The binder covers a patch of a bacterial metallothionein made mostly of loops, with some strand at one side. Aromatic and aliphatic side chains lie along this surface, flanked by arginines and acidic residues.

The target sequence is: MDNIELESELTCPECGHQVVETMPVDRCQFYYECEGCGALLRPKPGDCCVFCSFGTVPCPPIQQARAEGREGGCCS

The starting design, a minibinder of 86 residues, is: SPIFMSKKDLDIFLDHTRILFKKKKISEETFKELENSFRKDAGDDGIYLSKQHQSTIEVFYRMMEKHGVVISESIRKFVRENLGLN

Here is the predicted structure of the unmutated complex.
């Protein structure tokens, strides 16, 4: 089994609210509504997934690409 | 496997997201960004949903539920059958 981490602690850049989310295994997530303040988050420029921007680990598609030795994009 | 969304369902979904804008839960900029991201990839009969489109539908469907948008049965059926949402 590849060491793909499915849980990420997301920190809202607007209010600092933190929550551990189980990330989608097979897709990027571009929008995220903060449970603390209601802000609709988008990734930072250059990222295509909120977990890559504001989480503690990269999204699963990026982790999978790295495990396979590829430079990964998480959008398709 | 590819998931197809008919033009009718796409139009309804985007109308529901417009209601979120009218309720001030998303900005006009966000609504236009969302609409463009789907319509630019759509054909005359509908759209084959990318993985990003699928996650986006999930996010906005949850926002519709949370913020009291009345969701059509066609959209409820689509997300239940194709995305595993209730």

All structures here are modelled, so every effect on binding is a prediction and not a measurement.

The binder's third helix supplies most of the starting interface, running from target Asp26 and Arg27, past Phe30 and Tyr31, to the strand residues Glu33 and Leu40. Its second helix reaches target Tyr31 and Arg42. Each candidate is made from the working design, the best so far, and compared with it.

The first candidate carries Phe60Glu, and the predicted consequence for complex formation is a loss. Binder Phe60, in the third helix, rests against target Tyr31 and Leu40. With glutamate there, the model finds no reliable placement for the binder, probably because a carboxylate is costly to bury against these largely nonpolar side chains.

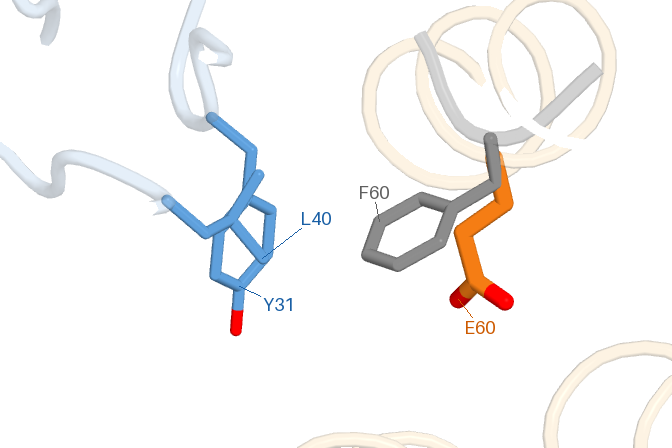
Phe60Glu is shown with the old side chain in gray, the new one in orange, and target Tyr31 and Leu40 in blue. Dashes in these pictures mark polar contacts in a single prediction; some don't hold up in repeat predictions, and the text doesn't count them.

With Glu33Trp and Phe60Asp, the binder is predicted to hold the target far less firmly, and its position becomes uncertain. Binder Glu33, in the second helix, hydrogen-bonds to target Tyr31 and forms a salt bridge with Arg42. Tryptophan cannot keep that charge pair, while aspartate puts a charge where the Phe60 ring sits. Either edit could account for the loss.

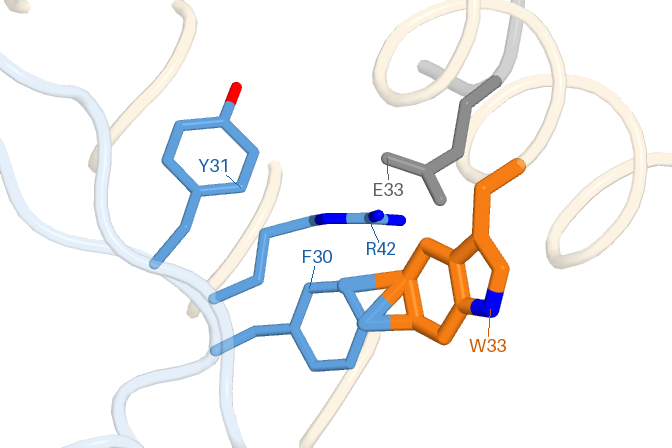
Glu33Trp is shown beside target Phe30, Tyr31 and Arg42.

Combining Ser55His with Phe60Met greatly weakens predicted affinity and leaves no dependable pose. Binder Ser55, in the third helix, lies against target Arg27 and hydrogen-bonds to the backbone of Cys28. Histidine may be too bulky for so close an approach, although the simultaneous removal of the ring at position 60 obscures its share.

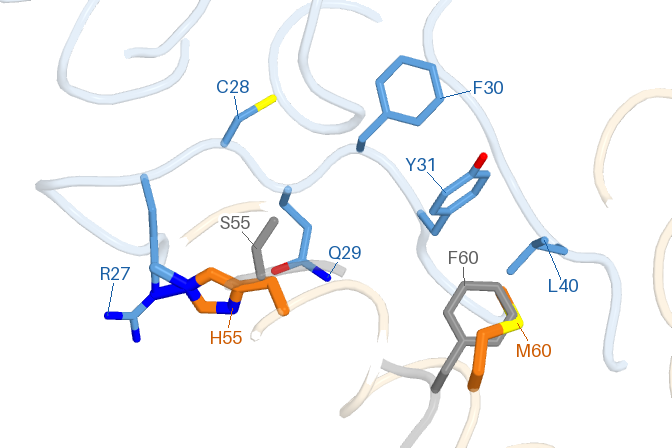
Ser55His and Phe60Met appear with target Arg27, Cys28, Gln29, Phe30, Tyr31 and Leu40.

After Gln52Met and His67Tyr, the binder is expected to show a large loss in affinity. These edits lie toward opposite ends of the third helix, where Gln52 touches target Phe30 and His67 hydrogen-bonds to target Glu33. Methionine gives up an amide, and tyrosine moves the hydrogen-bonding group farther out. The modelled complex is too uncertain to show which matters.

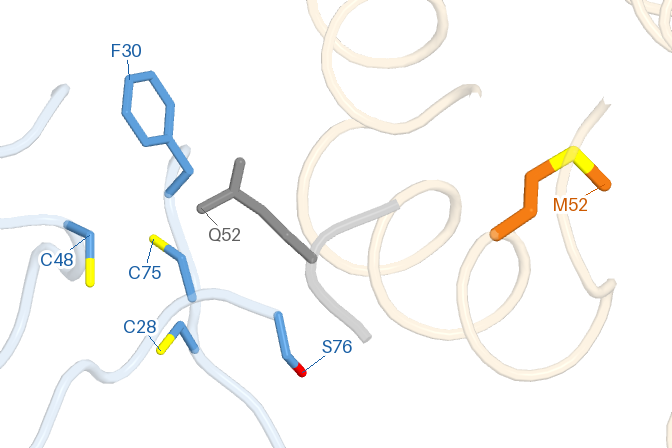
Gln52Met, with the variant laid onto the earlier design's pose, appears among target Cys28, Phe30, Cys48, Cys75 and Ser76.

The candidate with Gln52Phe and Glu58Tyr shows essentially unchanged predicted binding. Phenylalanine at binder position 52 keeps the contact with target Phe30 and also reaches Tyr31. Farther along the helix, tyrosine gives up the salt bridge from Glu58 to target Arg27 and finds no lasting partner. Added packing may offset the lost charge pair, and neither edit is kept.

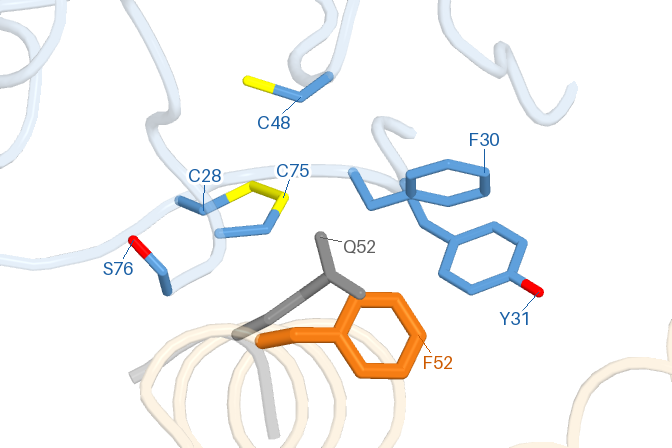
Gln52Phe is shown with target Cys28, Phe30, Tyr31, Cys48, Cys75 and Ser76.

For Ser55Met with Lys66Ile, the computed consequence is a large loss in binding, with no trustworthy pose. Methionine lacks the hydroxyl that binder Ser55 offers the backbone of target Cys28. Isoleucine, late in the third helix, cannot replace the salt bridge from Lys66 to target Glu33. The pair plausibly loosens the helix at two separate points.

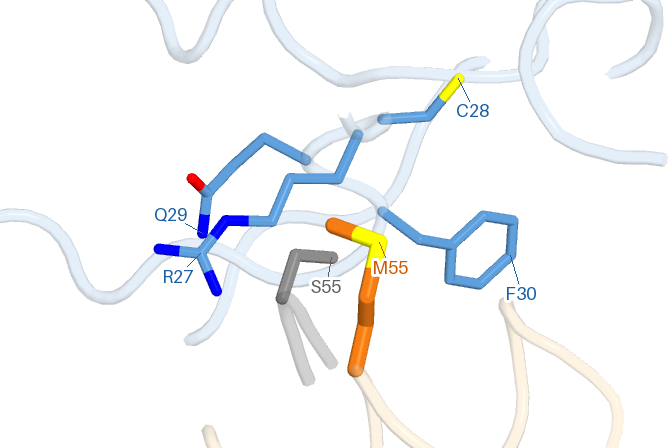
Ser55Met is shown against target Arg27, Cys28, Gln29 and Phe30.

With Phe60Met alone, the binder is predicted to hold the target less firmly and cannot be placed with confidence. Methionine is nonpolar, so hydrophobicity by itself seems insufficient here. A flexible chain probably meets target Tyr31 and Leu40 less well than the broad, rigid face of phenylalanine.

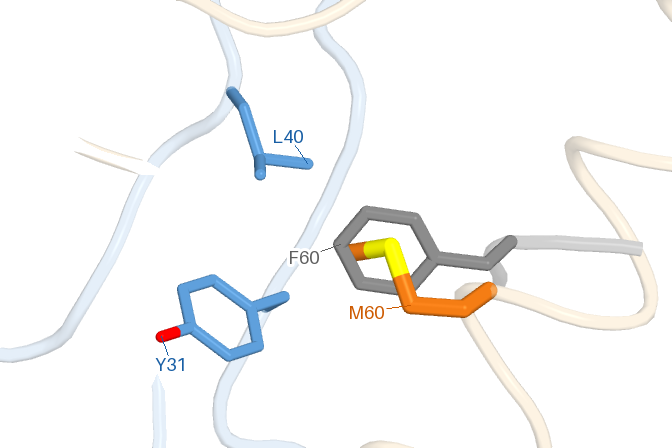
Phe60Met is shown beside target Tyr31 and Leu40.

Ser50Lys leaves predicted affinity about as it is. Binder Ser50, in the loop before the third helix, only grazes target Ser76. The longer lysine settles against that residue, while binder Val59 loses its contact with target Gln29. The exchange brings no evident advantage, and serine stays.

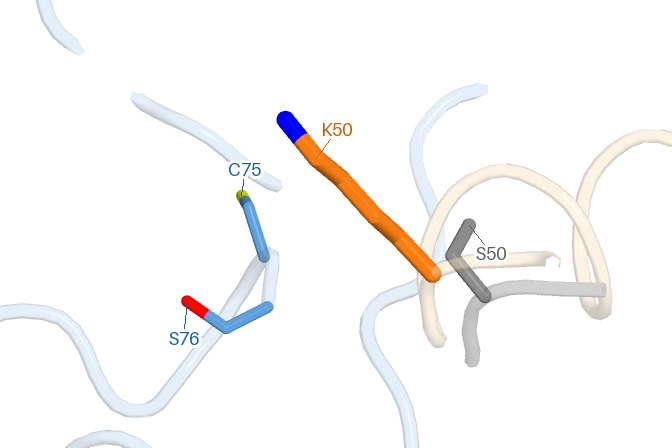
Ser50Lys appears with target Cys75 and Ser76.

After Lys51Glu and Ser55Glu, the binder is expected to lose affinity, and no clear docking emerges. Binder Lys51, early in the third helix, forms a salt bridge with target Asp26 and lies along Arg27. Reversing its charge probably turns attraction to Asp26 into repulsion, while glutamate at position 55 replaces the small hydroxyl group beside the target backbone. Their separate effects are unknown.

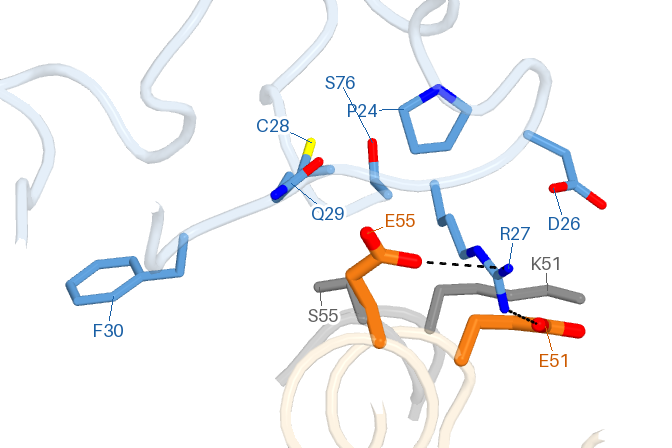
Lys51Glu and Ser55Glu appear with target Pro24, Asp26, Arg27, Cys28, Gln29, Phe30 and Ser76.

The Val59Phe and Val69Ile candidate shows about the same modelled binding as the working design. Binder Val59, midway along the third helix, touches target Gln29 and Tyr31, whereas phenylalanine spreads over Tyr31, Tyr32, Glu33 and Leu40. However, binder Phe60 loses target Leu40, and binder Met63 and His67 lose target Glu33, so the new ring seems to gain at its neighbours' expense. Loop position 69 makes no steady target contact in either form, and neither edit is retained.

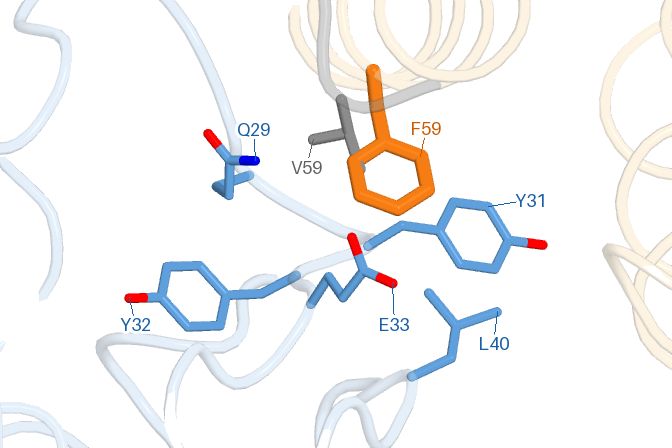
Val59Phe is shown among target Gln29, Tyr31, Tyr32, Glu33 and Leu40.

Glu33Asn and Lys51His together bring a large predicted loss in complex formation, leaving the pose unresolved. The original binder residues form salt bridges with target Arg42 and Asp26, respectively. Asparagine is neutral and histidine mostly so, and both are shorter than the residues they replace. The binder probably loses a charged tether on each helix.

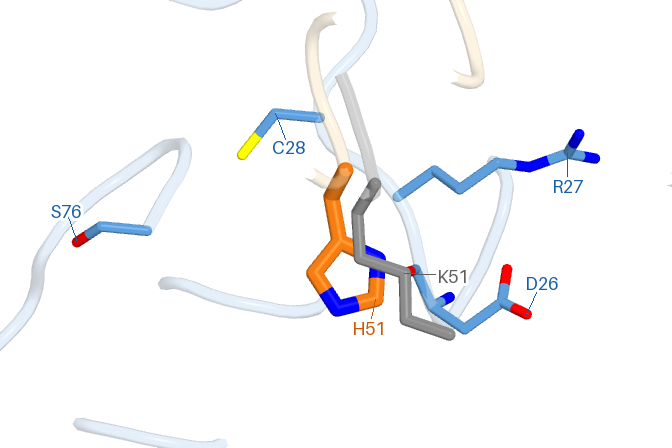
Lys51His appears with target Asp26, Arg27, Cys28 and Ser76.

With Thr30Ile and Met64Trp, the binder is predicted to hold the target more firmly. In the second helix, Thr30 hydrogen-bonds to target Arg42, whereas isoleucine nestles against both Leu40 and Arg42. Binder Met63 now also reaches target Leu40. Position 64, in the third helix, has no steady target contact before or after. Fuller burial of Leu40 is a plausible explanation, though tryptophan could contribute indirectly. Both edits enter the working design.

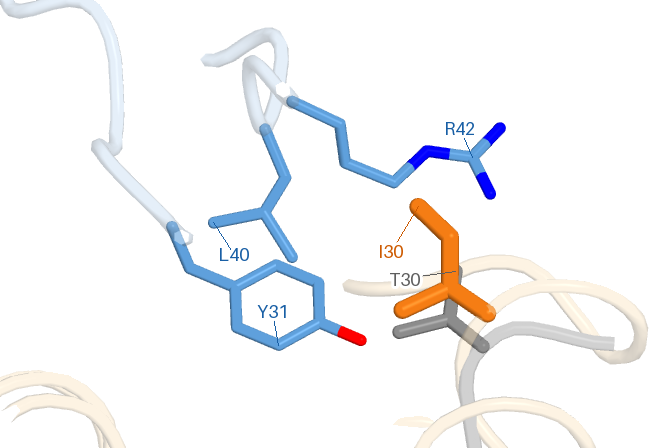
Thr30Ile is shown beside target Tyr31, Leu40 and Arg42.

Pairing Ile30Gln with Thr56Tyr leaves computed affinity roughly where it is. Glutamine still touches target Leu40 and hydrogen-bonds to its backbone, but lets go of Arg42. In the third helix, tyrosine extends the reach of position 56 from target Tyr31 to include Phe30. Binder Gln52 shifts from target Phe30 to Cys75, while binder Val59 and Met63 lose target Gln29 and Leu40, respectively. These changes appear to cancel, and the working design stands.

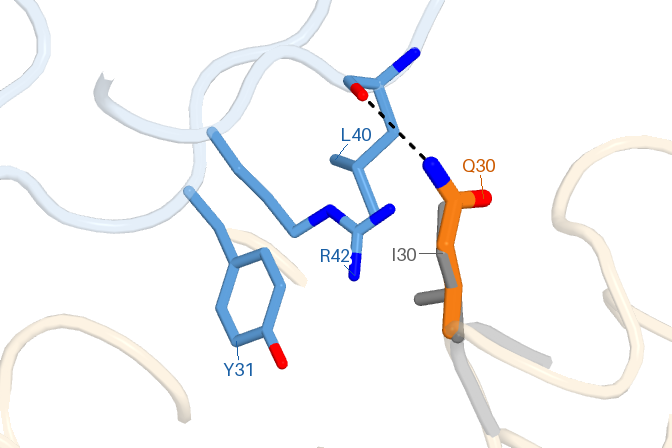
Ile30Gln is shown beside target Tyr31, Leu40 and Arg42.

After Gln54Ile, the binder is expected to gain affinity over the working design. This third-helix position only brushes target Arg27 with either side chain, so the contacts do not explain the improvement. The edit is made alone, however, so the gain belongs to it, and it is carried forward.

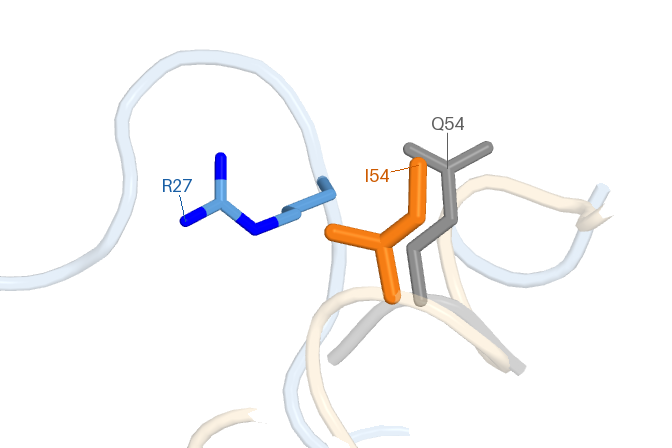
Gln54Ile appears with target Arg27.

The Glu65Lys candidate shows practically unchanged predicted binding. Neither side chain at this third-helix position keeps any contact with the target, which probably explains why even a reversal of charge is tolerated. Glutamate stays.

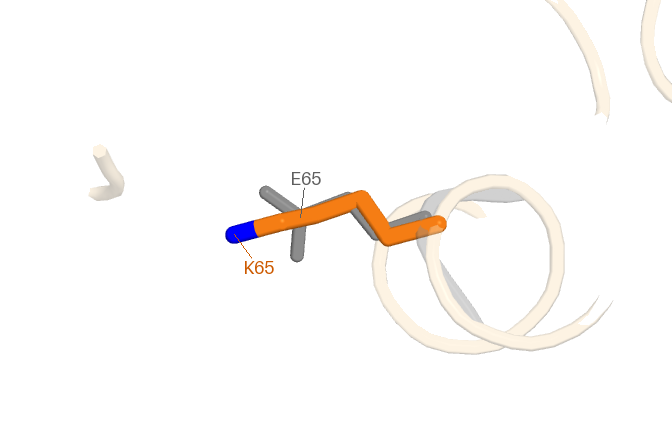
Glu65Lys is shown with no target residue near enough to be drawn.

For Ala42Ser with Val59Phe, the predicted consequence for complex formation is a loss. Binder position 42, in a loop, has no lasting target contact in either form. Phe59 leaves target Gln29 and covers Tyr31, Tyr32 and Leu40, but binder Lys51 and Ser55 no longer lie against target Arg27, and binder Met63 loses target Leu40. The ring again seems to displace other contacts. Both the partner edit and the working design differ from its earlier, neutral appearance, so it cannot take sole blame.

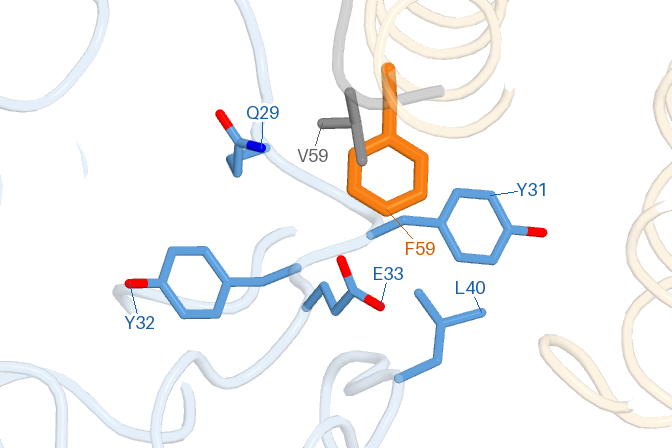
Val59Phe appears with target Gln29, Tyr31, Tyr32, Glu33 and Leu40.

With Phe60Val, the binder holds the target far less firmly in the prediction. Valine keeps neither of the ring's contacts with target Tyr31 and Leu40, presumably because it is too short to reach them. Binder Ile30 gains a contact with Tyr31, but this does not make up the difference.

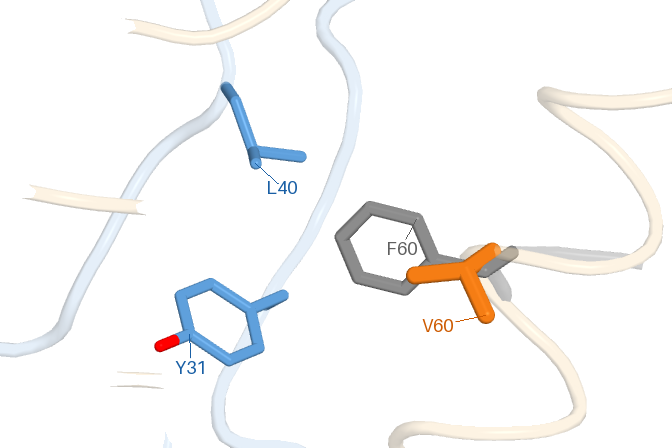
Phe60Val is shown beside target Tyr31 and Leu40.

Met63Asn together with Lys66Arg sharply weakens predicted affinity. Binder Met63, in the third helix, rests on target Glu33 and Leu40, whereas asparagine offers only a hydrogen bond to that glutamate. Arginine preserves the packing and salt bridge that Lys66 makes with target Glu33. Elsewhere, binder Leu34 loses target Tyr31, and binder Gln52 loses target Phe30. Reduced nonpolar packing is a likely cause, although neither edit is tested alone.

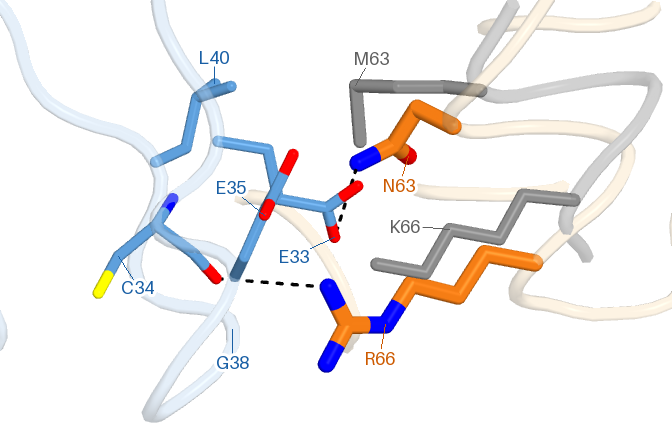
Met63Asn and Lys66Arg appear with target Glu33, Cys34, Glu35, Gly38 and Leu40.

After Asp44Glu and Met63Leu, the binder is expected to show a gain in affinity. Leucine keeps the contact with target Glu33 but not Leu40, and loop position 44 has no steady target contact either way. Binder Glu33, Lys51 and Glu58 gain packing against target Phe30, Asp26 and Arg27, respectively, while binder Val59 loses target Gln29 and His67 loses its hydrogen bond to target Glu33. This suggests a small reseating of the binder that cannot be assigned to either edit. Both are kept.

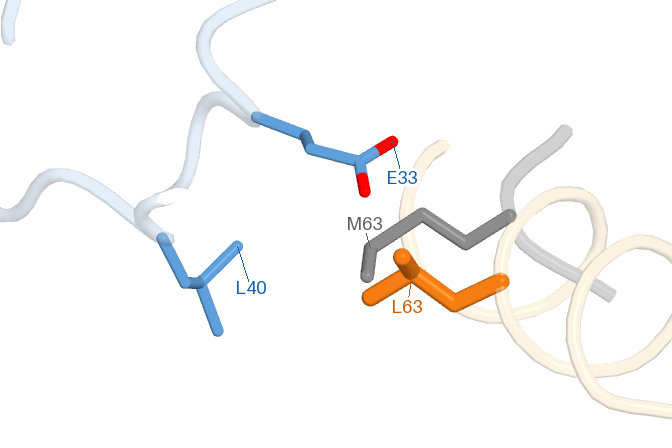
Met63Leu is shown beside target Glu33 and Leu40.

The best design overall carries Thr30Ile, Asp44Glu, Gln54Ile, Met63Leu and Met64Trp, and is predicted to bind far better than the start, with a confidently modelled interface. Its sequence is: SPIFMSKKDLDIFLDHTRILFKKKKISEEIFKELENSFRKDAGEDGIYLSKQHISTIEVFYRLWEKHGVVISESIRKFVRENLGLN

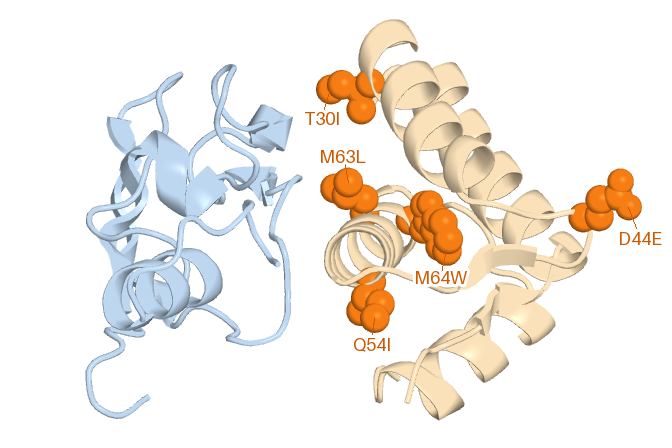
The whole final complex is shown with the target in pale blue, the binder in pale orange, and side chains that differ from the start as orange spheres.

Against this target, the predictions favor a nonpolar centre over Tyr31 and Leu40. The clearest preference is for phenylalanine at binder position 60, where glutamate, methionine and valine each fare worse as single edits. Binder Ile30, Leu34, Thr56 and Val59 complete the cover, and a nonpolar residue such as leucine appears to suit position 63. Isoleucine at 54, which lies against target Arg27 in the final model, is favored on its own evidence, whereas Ile30 with Trp64, and Glu44 with Leu63, are supported only as pairs.

Around that centre, the predictions favor complementary polar groups: binder Glu29 and Glu33 toward target Arg42, Lys51 near target Asp26, Lys66 toward target Glu33, and a small serine at 55 against the backbone of target Cys28. These preferences rest on modelled contacts and paired edits, and not every charge pair seems essential, since the one from binder Glu58 to target Arg27 is given up without net cost alongside Gln52Phe. Larger aromatic residues at binder positions 52, 56 and 59 add contacts without a predicted gain in the combinations tried. The changes to avoid, on these predictions, are removing the ring at 60, enlarging the serine at 55, and stripping the charges from binder positions 33, 51 and 66.